User: The target is tRNA (cytidine(34)-2'-O)-methyltransferase from Pseudomonadota.

Target sequence: MLKVVLFQPDIANNVGAIIRSCVAFDCELHIVEPCGFVFDLNKIKKTALDYLASAVIIRHKSFDIFFNEEIVKKNQRLVLATTKGDISYRKFSFNVNDFIMFGRESCGVSEDVFNKANHKIFIPTSSKVRSLNIANACSIIVAHAVSSFNP

Starting minibinder: HDDRIELFQEFLELAKEEFAEDDEDGEEDEEDLAMIEAVLVQIYIQLKLNGMADDEEDLEAALDEALEGVEDDRQRRRFRRRLRRIIHRRYH

Predicted starting complex, target first:
Amino acid sequence: MLKVVLFQPDIANNVGAIIRSCVAFDCELHIVEPCGFVFDLNKIKKTALDYLASAVIIRHKSFDIFFNEEIVKKNQRLVLATTKGDISYRKFSFNVNDFIMFGRESCGVSEDVFNKANHKIFIPTSSKVRSLNIANACSIIVAHAVSSFNP
Amino acid sequence: HDDRIELFQEFLELAKEEFAEDDEDGEEDEEDLAMIEAVLVQIYIQLKLNGMADDEEDLEAALDEALEGVEDDRQRRRFRRRLRRIIHRRYH
């Protein structure tokens, strides 16, 4: 089962949209705190409709706790989606149990977090296009990865 | 197994072919492909989460809604034209 990881998300509406994607593709959602907003299930529910009952959402108090408990101890891969990635998501070979992480909307991840990711992937865009919203980036990458498991 | 994943894969492959045919210069625009994939994914999410049928009418309605997320009018019109062609071919 793929896992989506949100590193310290800043925008509640993006989290709501990502919950929809996770439910649609049968993924767990991991949230690495702190968030840039008050994490309120009722506020998120306004954008996620009634899909919240099907969602598997796991909150972690810090990146270090998440990384040690889910990646190191369980011998899993952490794949960071970032404009600084060195391989396109289309060329990357996903594993069925990968953790796919998205950074903060405002400033991505710290250098330490970047360096701890096992792989760094990007979505190809022209220099004249705005960076994709993290909810859109998530849906693109997850759909591609899930499609690759069921050729 | 979700049959809607197979529909998404089918449409993605047809969209890749459609864009290759219209790019007479032999160049493929990776940005356009990423944006087309985003639109197709939104159609898939709407079909699955809203319990929509995968018939032509529901696919066209889902396409129109997904295209609201494409802010560039020229790009939106190009995507609508090409994706409606693919949907029509699938059902005719």
């Amino acid at each position: 089962m793929l896992k989506v990881v949100l590193f310290q998300p800043d925008i509640a509406n993006n989290v709501g949209a990502i919950i929809r994607s996770c439910v649609a593709f049968d993924c767990e959602l991991h949230i690495v705190e702190p968030c840039g907003f008050v994490f309120d299930l009722n506020k998120i529910k306004k954008t996620a409709l009634d899909y919240l009952a099907s969602a598997v959402i796991i909150r972690h108090k810090s990146f270090d706790i998440f990384f040690n408990e889910e990646i190191v101890k369980k011998n899993q891969r952490l794949v960071l989606a970032t404009t600084k990635g060195d391989i396109s998501y289309r060329k990357f070979s996903f594993n069925v149990n990968d953790f796919i992480m998205f950074g903060r909307e405002s400033c991505g991840v710290s250098e330490d977090v970047f360096n701890k990711a096992n792989h760094k992937i990007f979505i190809p865009t022209s220099s004249k296009v705005r960076s994709l919203n993290i909810a859109n980036a998530c849906s693109i990458i997850v759909a591609h990865a899930v499609s690759s498991f069921n050729p | 197994h979700d049959d809607r994943i197979e529909l998404f894969q089918e449409f993605l492959e047809l969209a890749k072919e459609e864009f290759a045919e219209d790019d007479e210069d032999g160049e493929e625009d990776e940005e356009d492909l990423a944006m087309i994939e985003a639109v197709l994914v939104q159609i898939y999410i709407q079909l699955k989460l809203n319990g929509m049928a995968d018939d032509e009418e529901d696919l066209e309605a889902a396409l129109d809604e997904a295209l609201e997320g494409v802010e560039d009018d020229r790009q939106r019109r190009r995507f609508r034209r090409r994706l409606r062609r693919i949907i029509h071919r699938r059902y005719h």

Expert: All structures and binding outcomes here are computed predictions, not measurements.

User: I'm worried L49Y in the binder's second helix might wreck binding. Should I be?

Expert: Yes, binding is predicted to worsen sharply. Leu49 rests against the target's Arg20, Ala24 and Tyr51, whereas the tyrosine variant has no reliable placement. The larger ring probably doesn't fit, and the starting design remains the baseline.

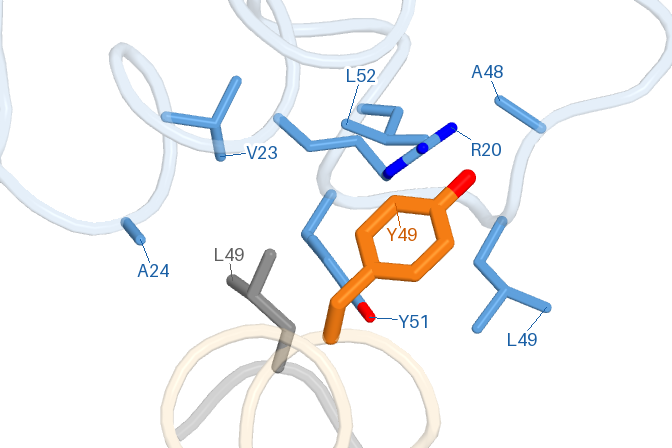
L49Y near target Arg20, Ala24 and Tyr51, with the old side chain gray, the new one orange and target residues blue. The close-ups each come from a single predicted structure, whose polar contacts are dashed; a bond that most other predictions lack is treated as absent in the text.

User: Which binds more tightly, the baseline or a candidate with F8L, E30Q and E31A?

Expert: The candidate is predicted to, and becomes the baseline. In the first helix, residue 8 moves from target Ala143 to Phe25. In the second, Gln30 only grazes target Pro124, Ala31 keeps target Ser126, and Glu37 gains a salt bridge to target Arg90. No single substitution can be credited.

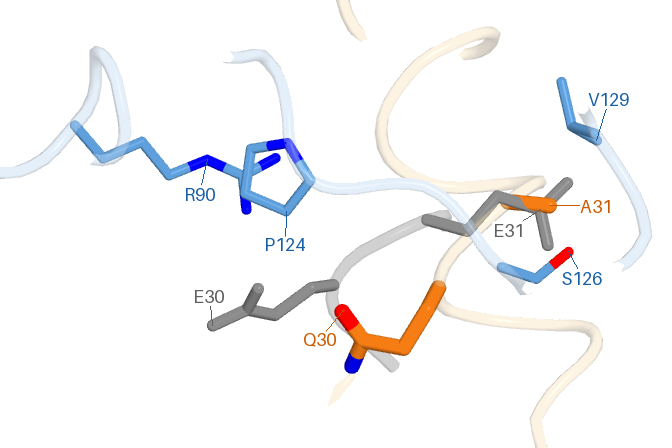
E30Q and E31A near target Arg90, Pro124 and Ser126.

User: Is the effect of E37D with V41L on affinity positive, negative or null?

Expert: Strongly negative in the prediction, with no dependable complex. Glu37 bonds to target Tyr89 and Arg90, while Val41 meets target Phe25, Ser139 and Ala143. Aspartate may fall short, or leucine may crowd the helix.

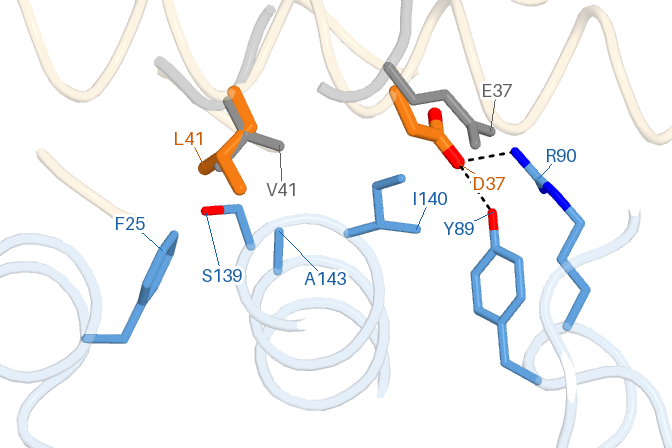
E37D and V41L near target Phe25, Tyr89, Arg90 and Ser139.

User: Should I worry about A38N with I45V?

Expert: Yes, predicted binding falls steeply, and the docking is uncertain. Ala38 lies against target Asn136 and Ile140, and Ile45 against target Ser21, Ala24 and Phe25. Adding polarity at one site or removing a methyl at the other could weaken hydrophobic packing.

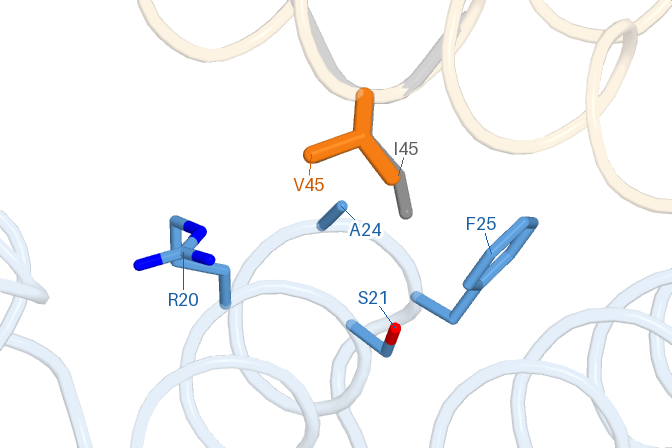
I45V laid onto the baseline's pose, near target Ser21, Ala24 and Phe25.

User: How does V41A compare with the baseline?

Expert: It is predicted to bind more tightly and is carried forward. Alanine gives up target Phe25 and Ala143, keeping Ser139, while binder Gln30, Ala31 and Ala34 gain contacts with target Pro124, Thr125 and Tyr89, respectively. A smaller side chain seems to let the helix settle better.

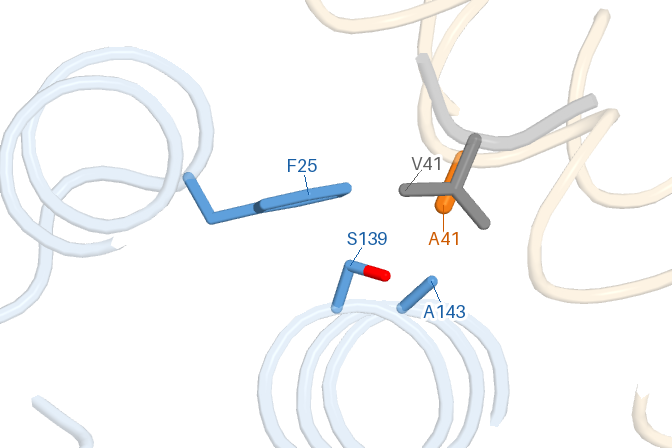
V41A near target Phe25, Ser139 and Ala143.

User: What effect do E28V and I45L have on affinity?

Expert: A large negative one is predicted, with no trustworthy binding arrangement. Glu28 merely brushes target Ser126, so I suspect the loss of Ile45, whose branching may suit target Ser21, Ala24 and Phe25. The pairing leaves that unproven.

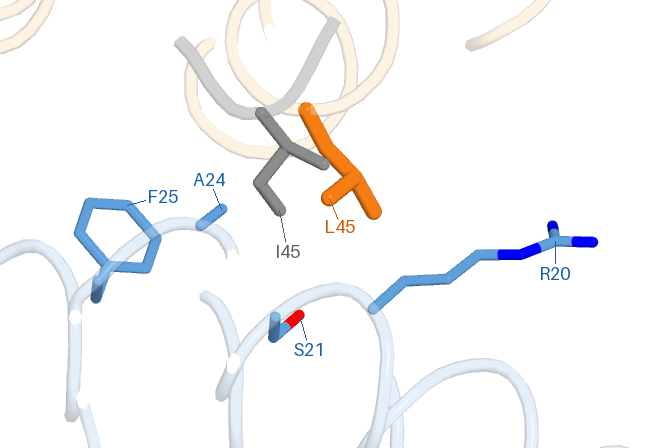
I45L near target Arg20, Ser21, Ala24 and Phe25.

User: Might E28D with Q30E damage binding?

Expert: No, predicted binding is about the same, so the baseline stays. Glu30 keeps target Pro124 and adds a salt bridge to Arg90, but Asp28 loses a faint touch on target Ser126, and binder Leu49 leaves target Val23.

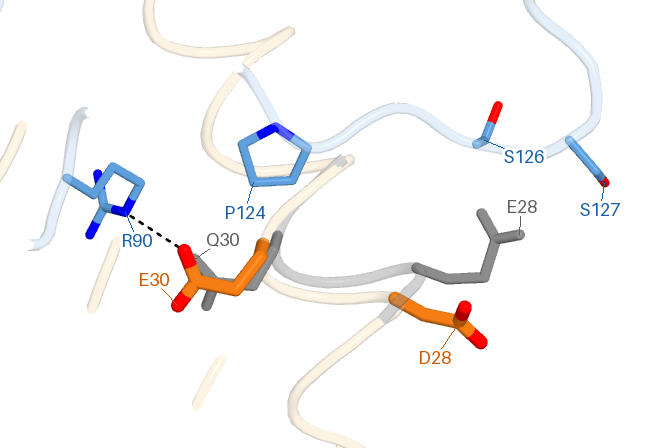
E28D and Q30E near target Arg90, Pro124 and Ser126.

User: Which is tighter, the baseline or Q30F, E37Y and A41L together?

Expert: The baseline, by a wide predicted margin. Phe30 loses target Pro124. Tyr37 touches target Ile140, giving up glutamate's bonds to Tyr89, Arg90 and His144. Leu41 reaches more target surface, but the binder shifts and its first helix leaves target Phe25. Added bulk apparently cannot replace the polar network.

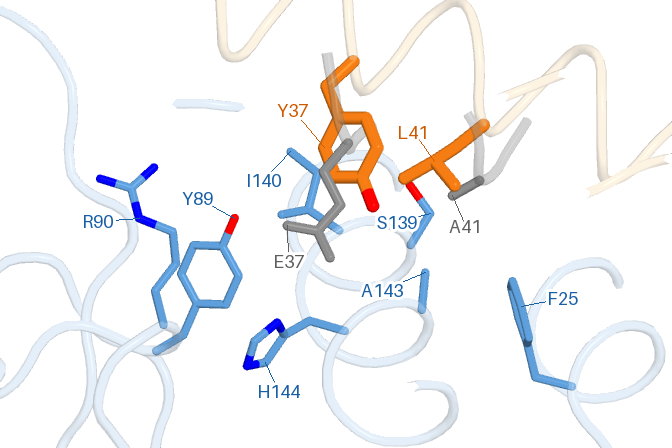
E37Y and A41L near target Tyr89, Arg90, Ile140 and His144.

User: Are I5V, A34D and A41R together positive, negative or null?

Expert: Very negative, as modelled, with no credible pose. Ile5 contacts target Phe25 and Val146, while Ala34 and Ala41 sit against target Tyr89 and Ser139. Burying charges at those alanine sites is plausibly costly, though the shorter Val5 may contribute.

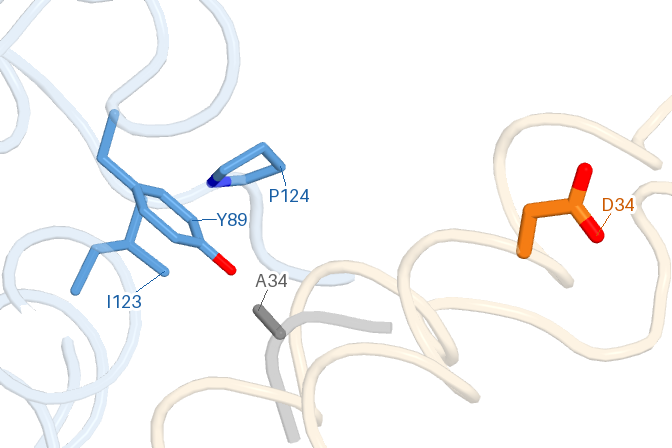
A34D laid onto the baseline's pose, near target Tyr89, Ile123 and Pro124.

User: I'm uneasy about L12N with K16Y in the first helix. Should I be?

Expert: Yes, predicted binding weakens. Residue 12 skims target Ser147 either way, and Tyr16 replaces a like charge near target Arg90 with a packing contact. However, binder Ile5, Ala34 and Glu37 lose interactions with target Phe25, Tyr89 and His144, respectively, which may outweigh that relief.

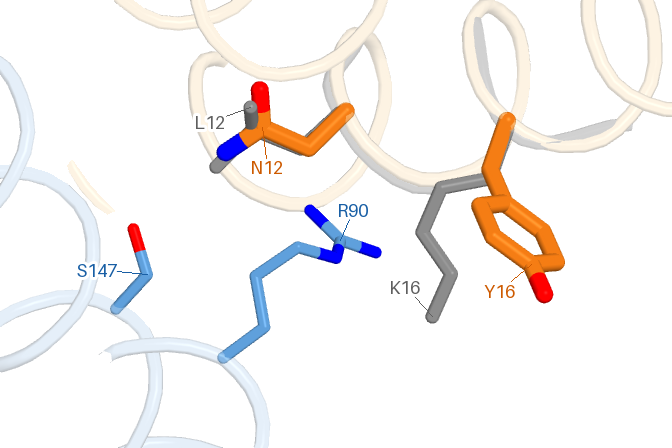
L12N and K16Y near target Arg90 and Ser147.

User: Compare D3P plus A38L with the baseline: which binds more tightly?

Expert: The candidate, by prediction, and it becomes the baseline. Residue 3 has no lasting target contact in either form. Leu38 keeps target Ile140 and also reaches Asn136, so fuller hydrophobic packing is the likelier cause, although proline's part isn't isolated.

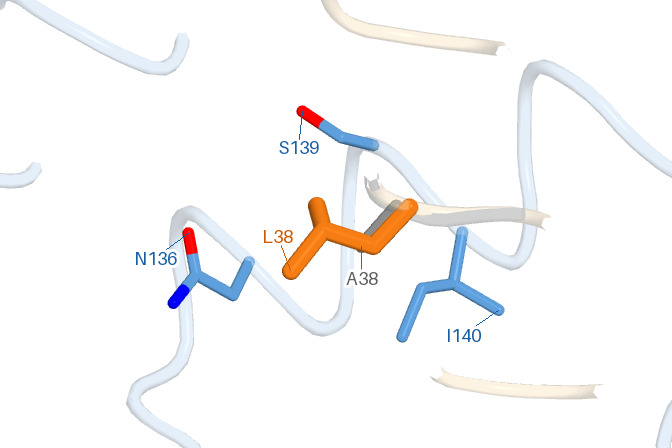
A38L near target Asn136, Ser139 and Ile140.

User: Which way do E37S and L38K move affinity?

Expert: Far downward in the prediction, leaving no reliable complex. Serine is probably too short to keep Glu37's hydrogen bond to target Tyr89, and lysine brings charge to where Leu38 covers target Asn136 and Ile140.

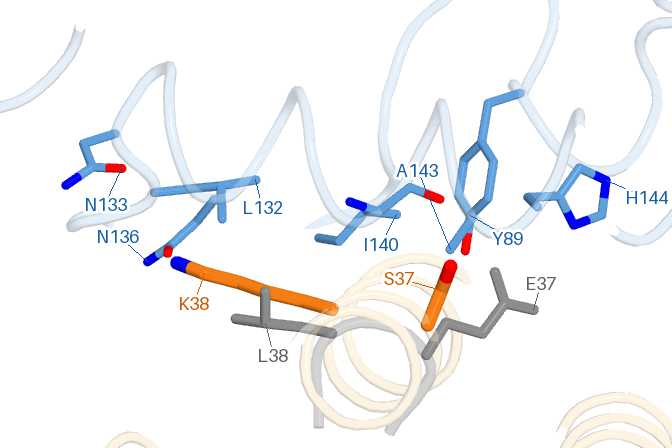
E37S and L38K laid onto the baseline's pose, near target Tyr89, Asn136 and Ile140.

User: Could Q9T, Q30Y and A41V together wreck binding?

Expert: Yes, a large loss is predicted. Thr9 lacks glutamine's hydrogen bonds to the backbone of target Ser147 and Asn150, and Tyr30 loses a hydrogen bond to target Arg90. Val41 regains target Phe25 and Ala143, but binder Ala34 and Glu37 stop packing against target Tyr89. All three may contribute.

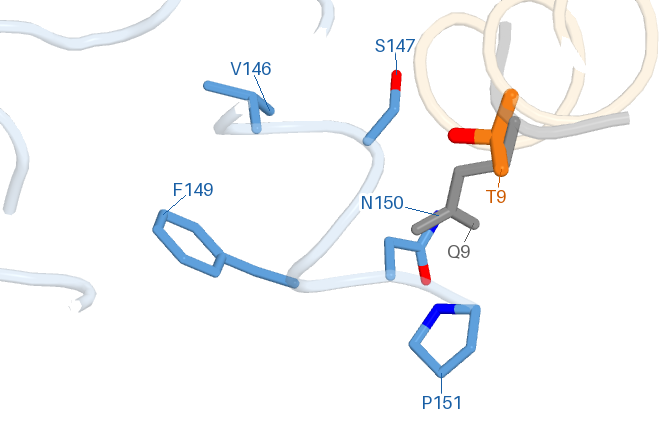
Q9T near target Val146, Ser147 and Asn150.

User: Does the baseline or K16E with K48R bind more tightly?

Expert: Neither; they look equivalent in the prediction, so the baseline stands. Arg48 preserves lysine's contact with target Ala24 and salt bridge to Asp26. Glu16 adds a salt bridge to target Arg90 without evident benefit.

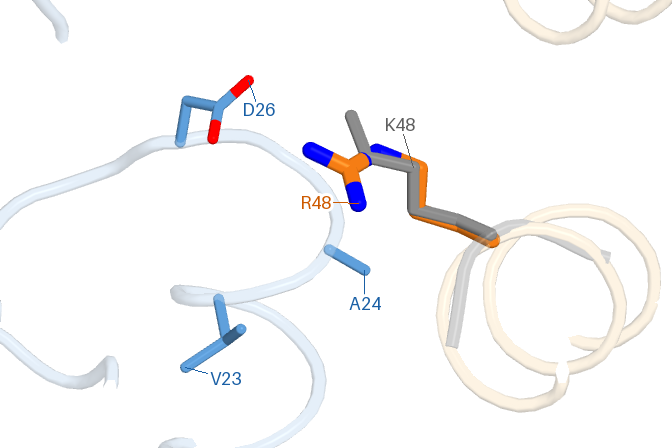
K48R near target Val23, Ala24 and Asp26.

User: Is A31E with L49A positive, negative or null?

Expert: Negative, as predicted. Glu31 adds a hydrogen bond to the backbone of target Ser126, but binder Gln30 loses its bond to target Arg90. Ala49 abandons target Arg20, Val23 and Ala24 and hardly reaches Tyr51, probably leaving that patch underfilled.

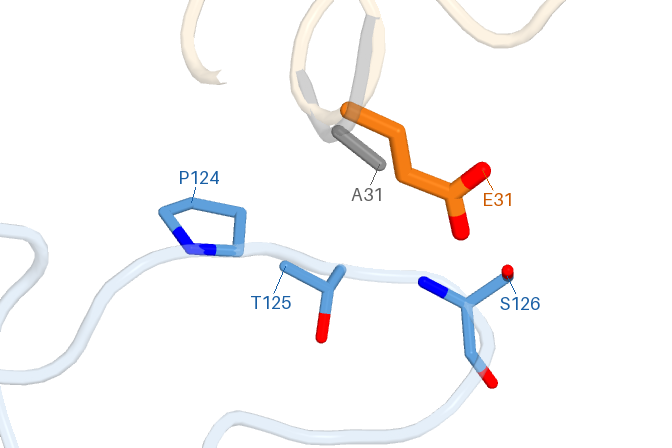
A31E near target Pro124, Thr125 and Ser126.

User: Should L8F with D29R worry me?

Expert: No, predicted binding improves, making this the baseline. Phe8 exchanges leucine's contact with target Phe25 for Ala143 and Ser147, and binder Gln9 gains a hydrogen bond to that serine. Residue 29 has no steady target contact in either form. The ring may fit better here, though its effect isn't isolated.

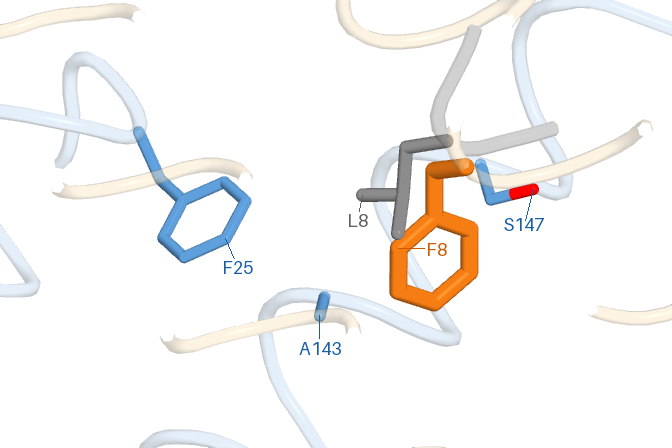
L8F near target Phe25, Ala143 and Ser147.

User: Which is tighter, A31Q with A34V or the baseline?

Expert: The baseline is predicted to be. Gln31 adds a hydrogen bond to target Ser126, and Val34 trades target Tyr89 for Ile123. Meanwhile, binder Gln9 and Gln30 lose hydrogen bonds to target Ser147 and Arg90, respectively, suggesting that the larger residues disturb the helix's seating.

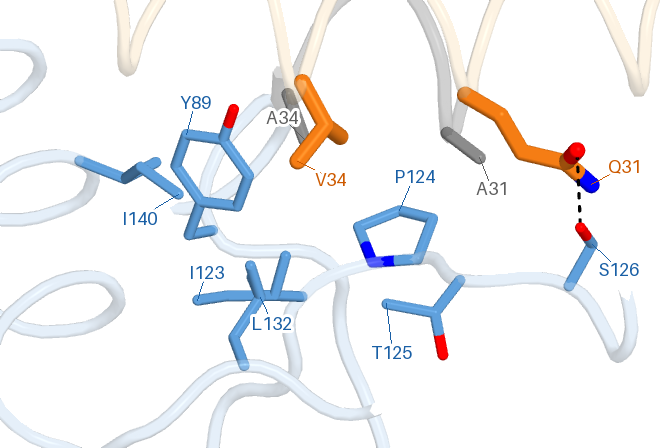
A31Q and A34V near target Tyr89, Ile123 and Ser126.

User: What is the effect of Q9L, A34V and Q46D on affinity?

Expert: The predicted effect is negative. Val34 touches both target Tyr89 and Ile123, and Asp46 turns a glancing contact with target Arg20 into a salt bridge. Leu9 still meets target Ser147 and Asn150 but cannot make glutamine's side-chain hydrogen bonds, which may be the main cost.

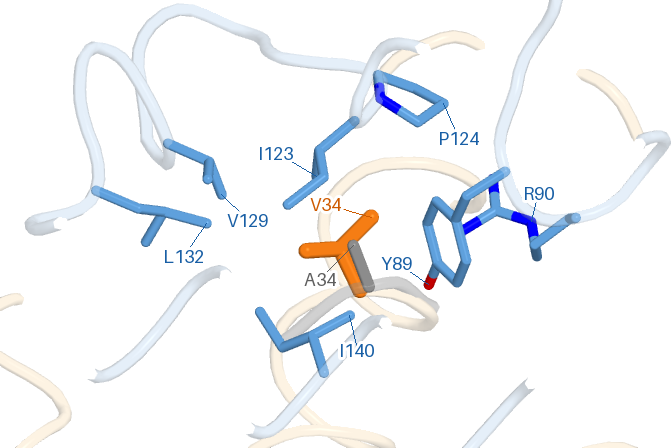
A34V near target Tyr89, Ile123 and Pro124.

User: Which design is best overall?

Expert: The L8F and D29R candidate, predicted to bind far better than the start. It carries D3P, D29R, E30Q, E31A, A38L and V41A, with Phe8 restored.

Final sequence: HDPRIELFQEFLELAKEEFAEDDEDGEERQADLAMIELVLAQIYIQLKLNGMADDEEDLEAALDEALEGVEDDRQRRRFRRRLRRIIHRRYH

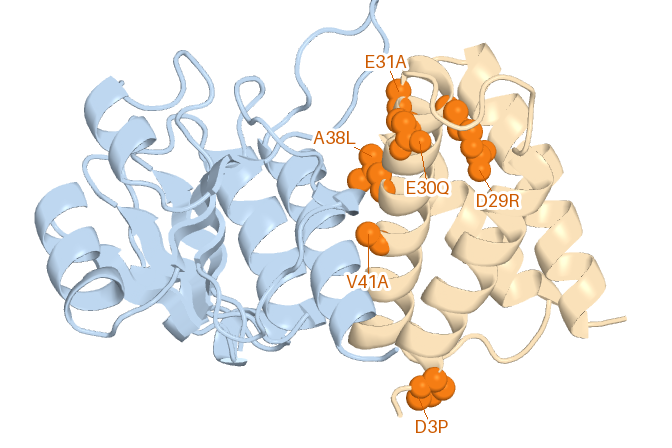
The final complex, with the target pale blue, the binder pale orange and side chains that differ from the start as orange spheres.

User: What does this target want from a binder?

Expert: The predictions favor a closely seated second helix, with alanine at 31, 34 and 41. Binder Leu38 covers target Ile140, while Ile45 and Leu49 fill the surface around target Ala24. Binder Glu37 bonds to target Tyr89, Arg90 and His144, glutamine or glutamate at 30 meets target Arg90, and lysine or arginine at 48 pairs with target Asp26. On the first helix, Phe8 supplies packing and Gln9 supplies hydrogen bonds near target Ser147.

The predictions disfavor bulk at 41, aromatics at 30, polar residues at 38, and replacing Gln9, Glu37, Ile45 or Leu49. Only V41A and L49Y appear alone, so the other preferences are less certain. Extra salt bridges or contacts do not by themselves ensure tighter predicted binding.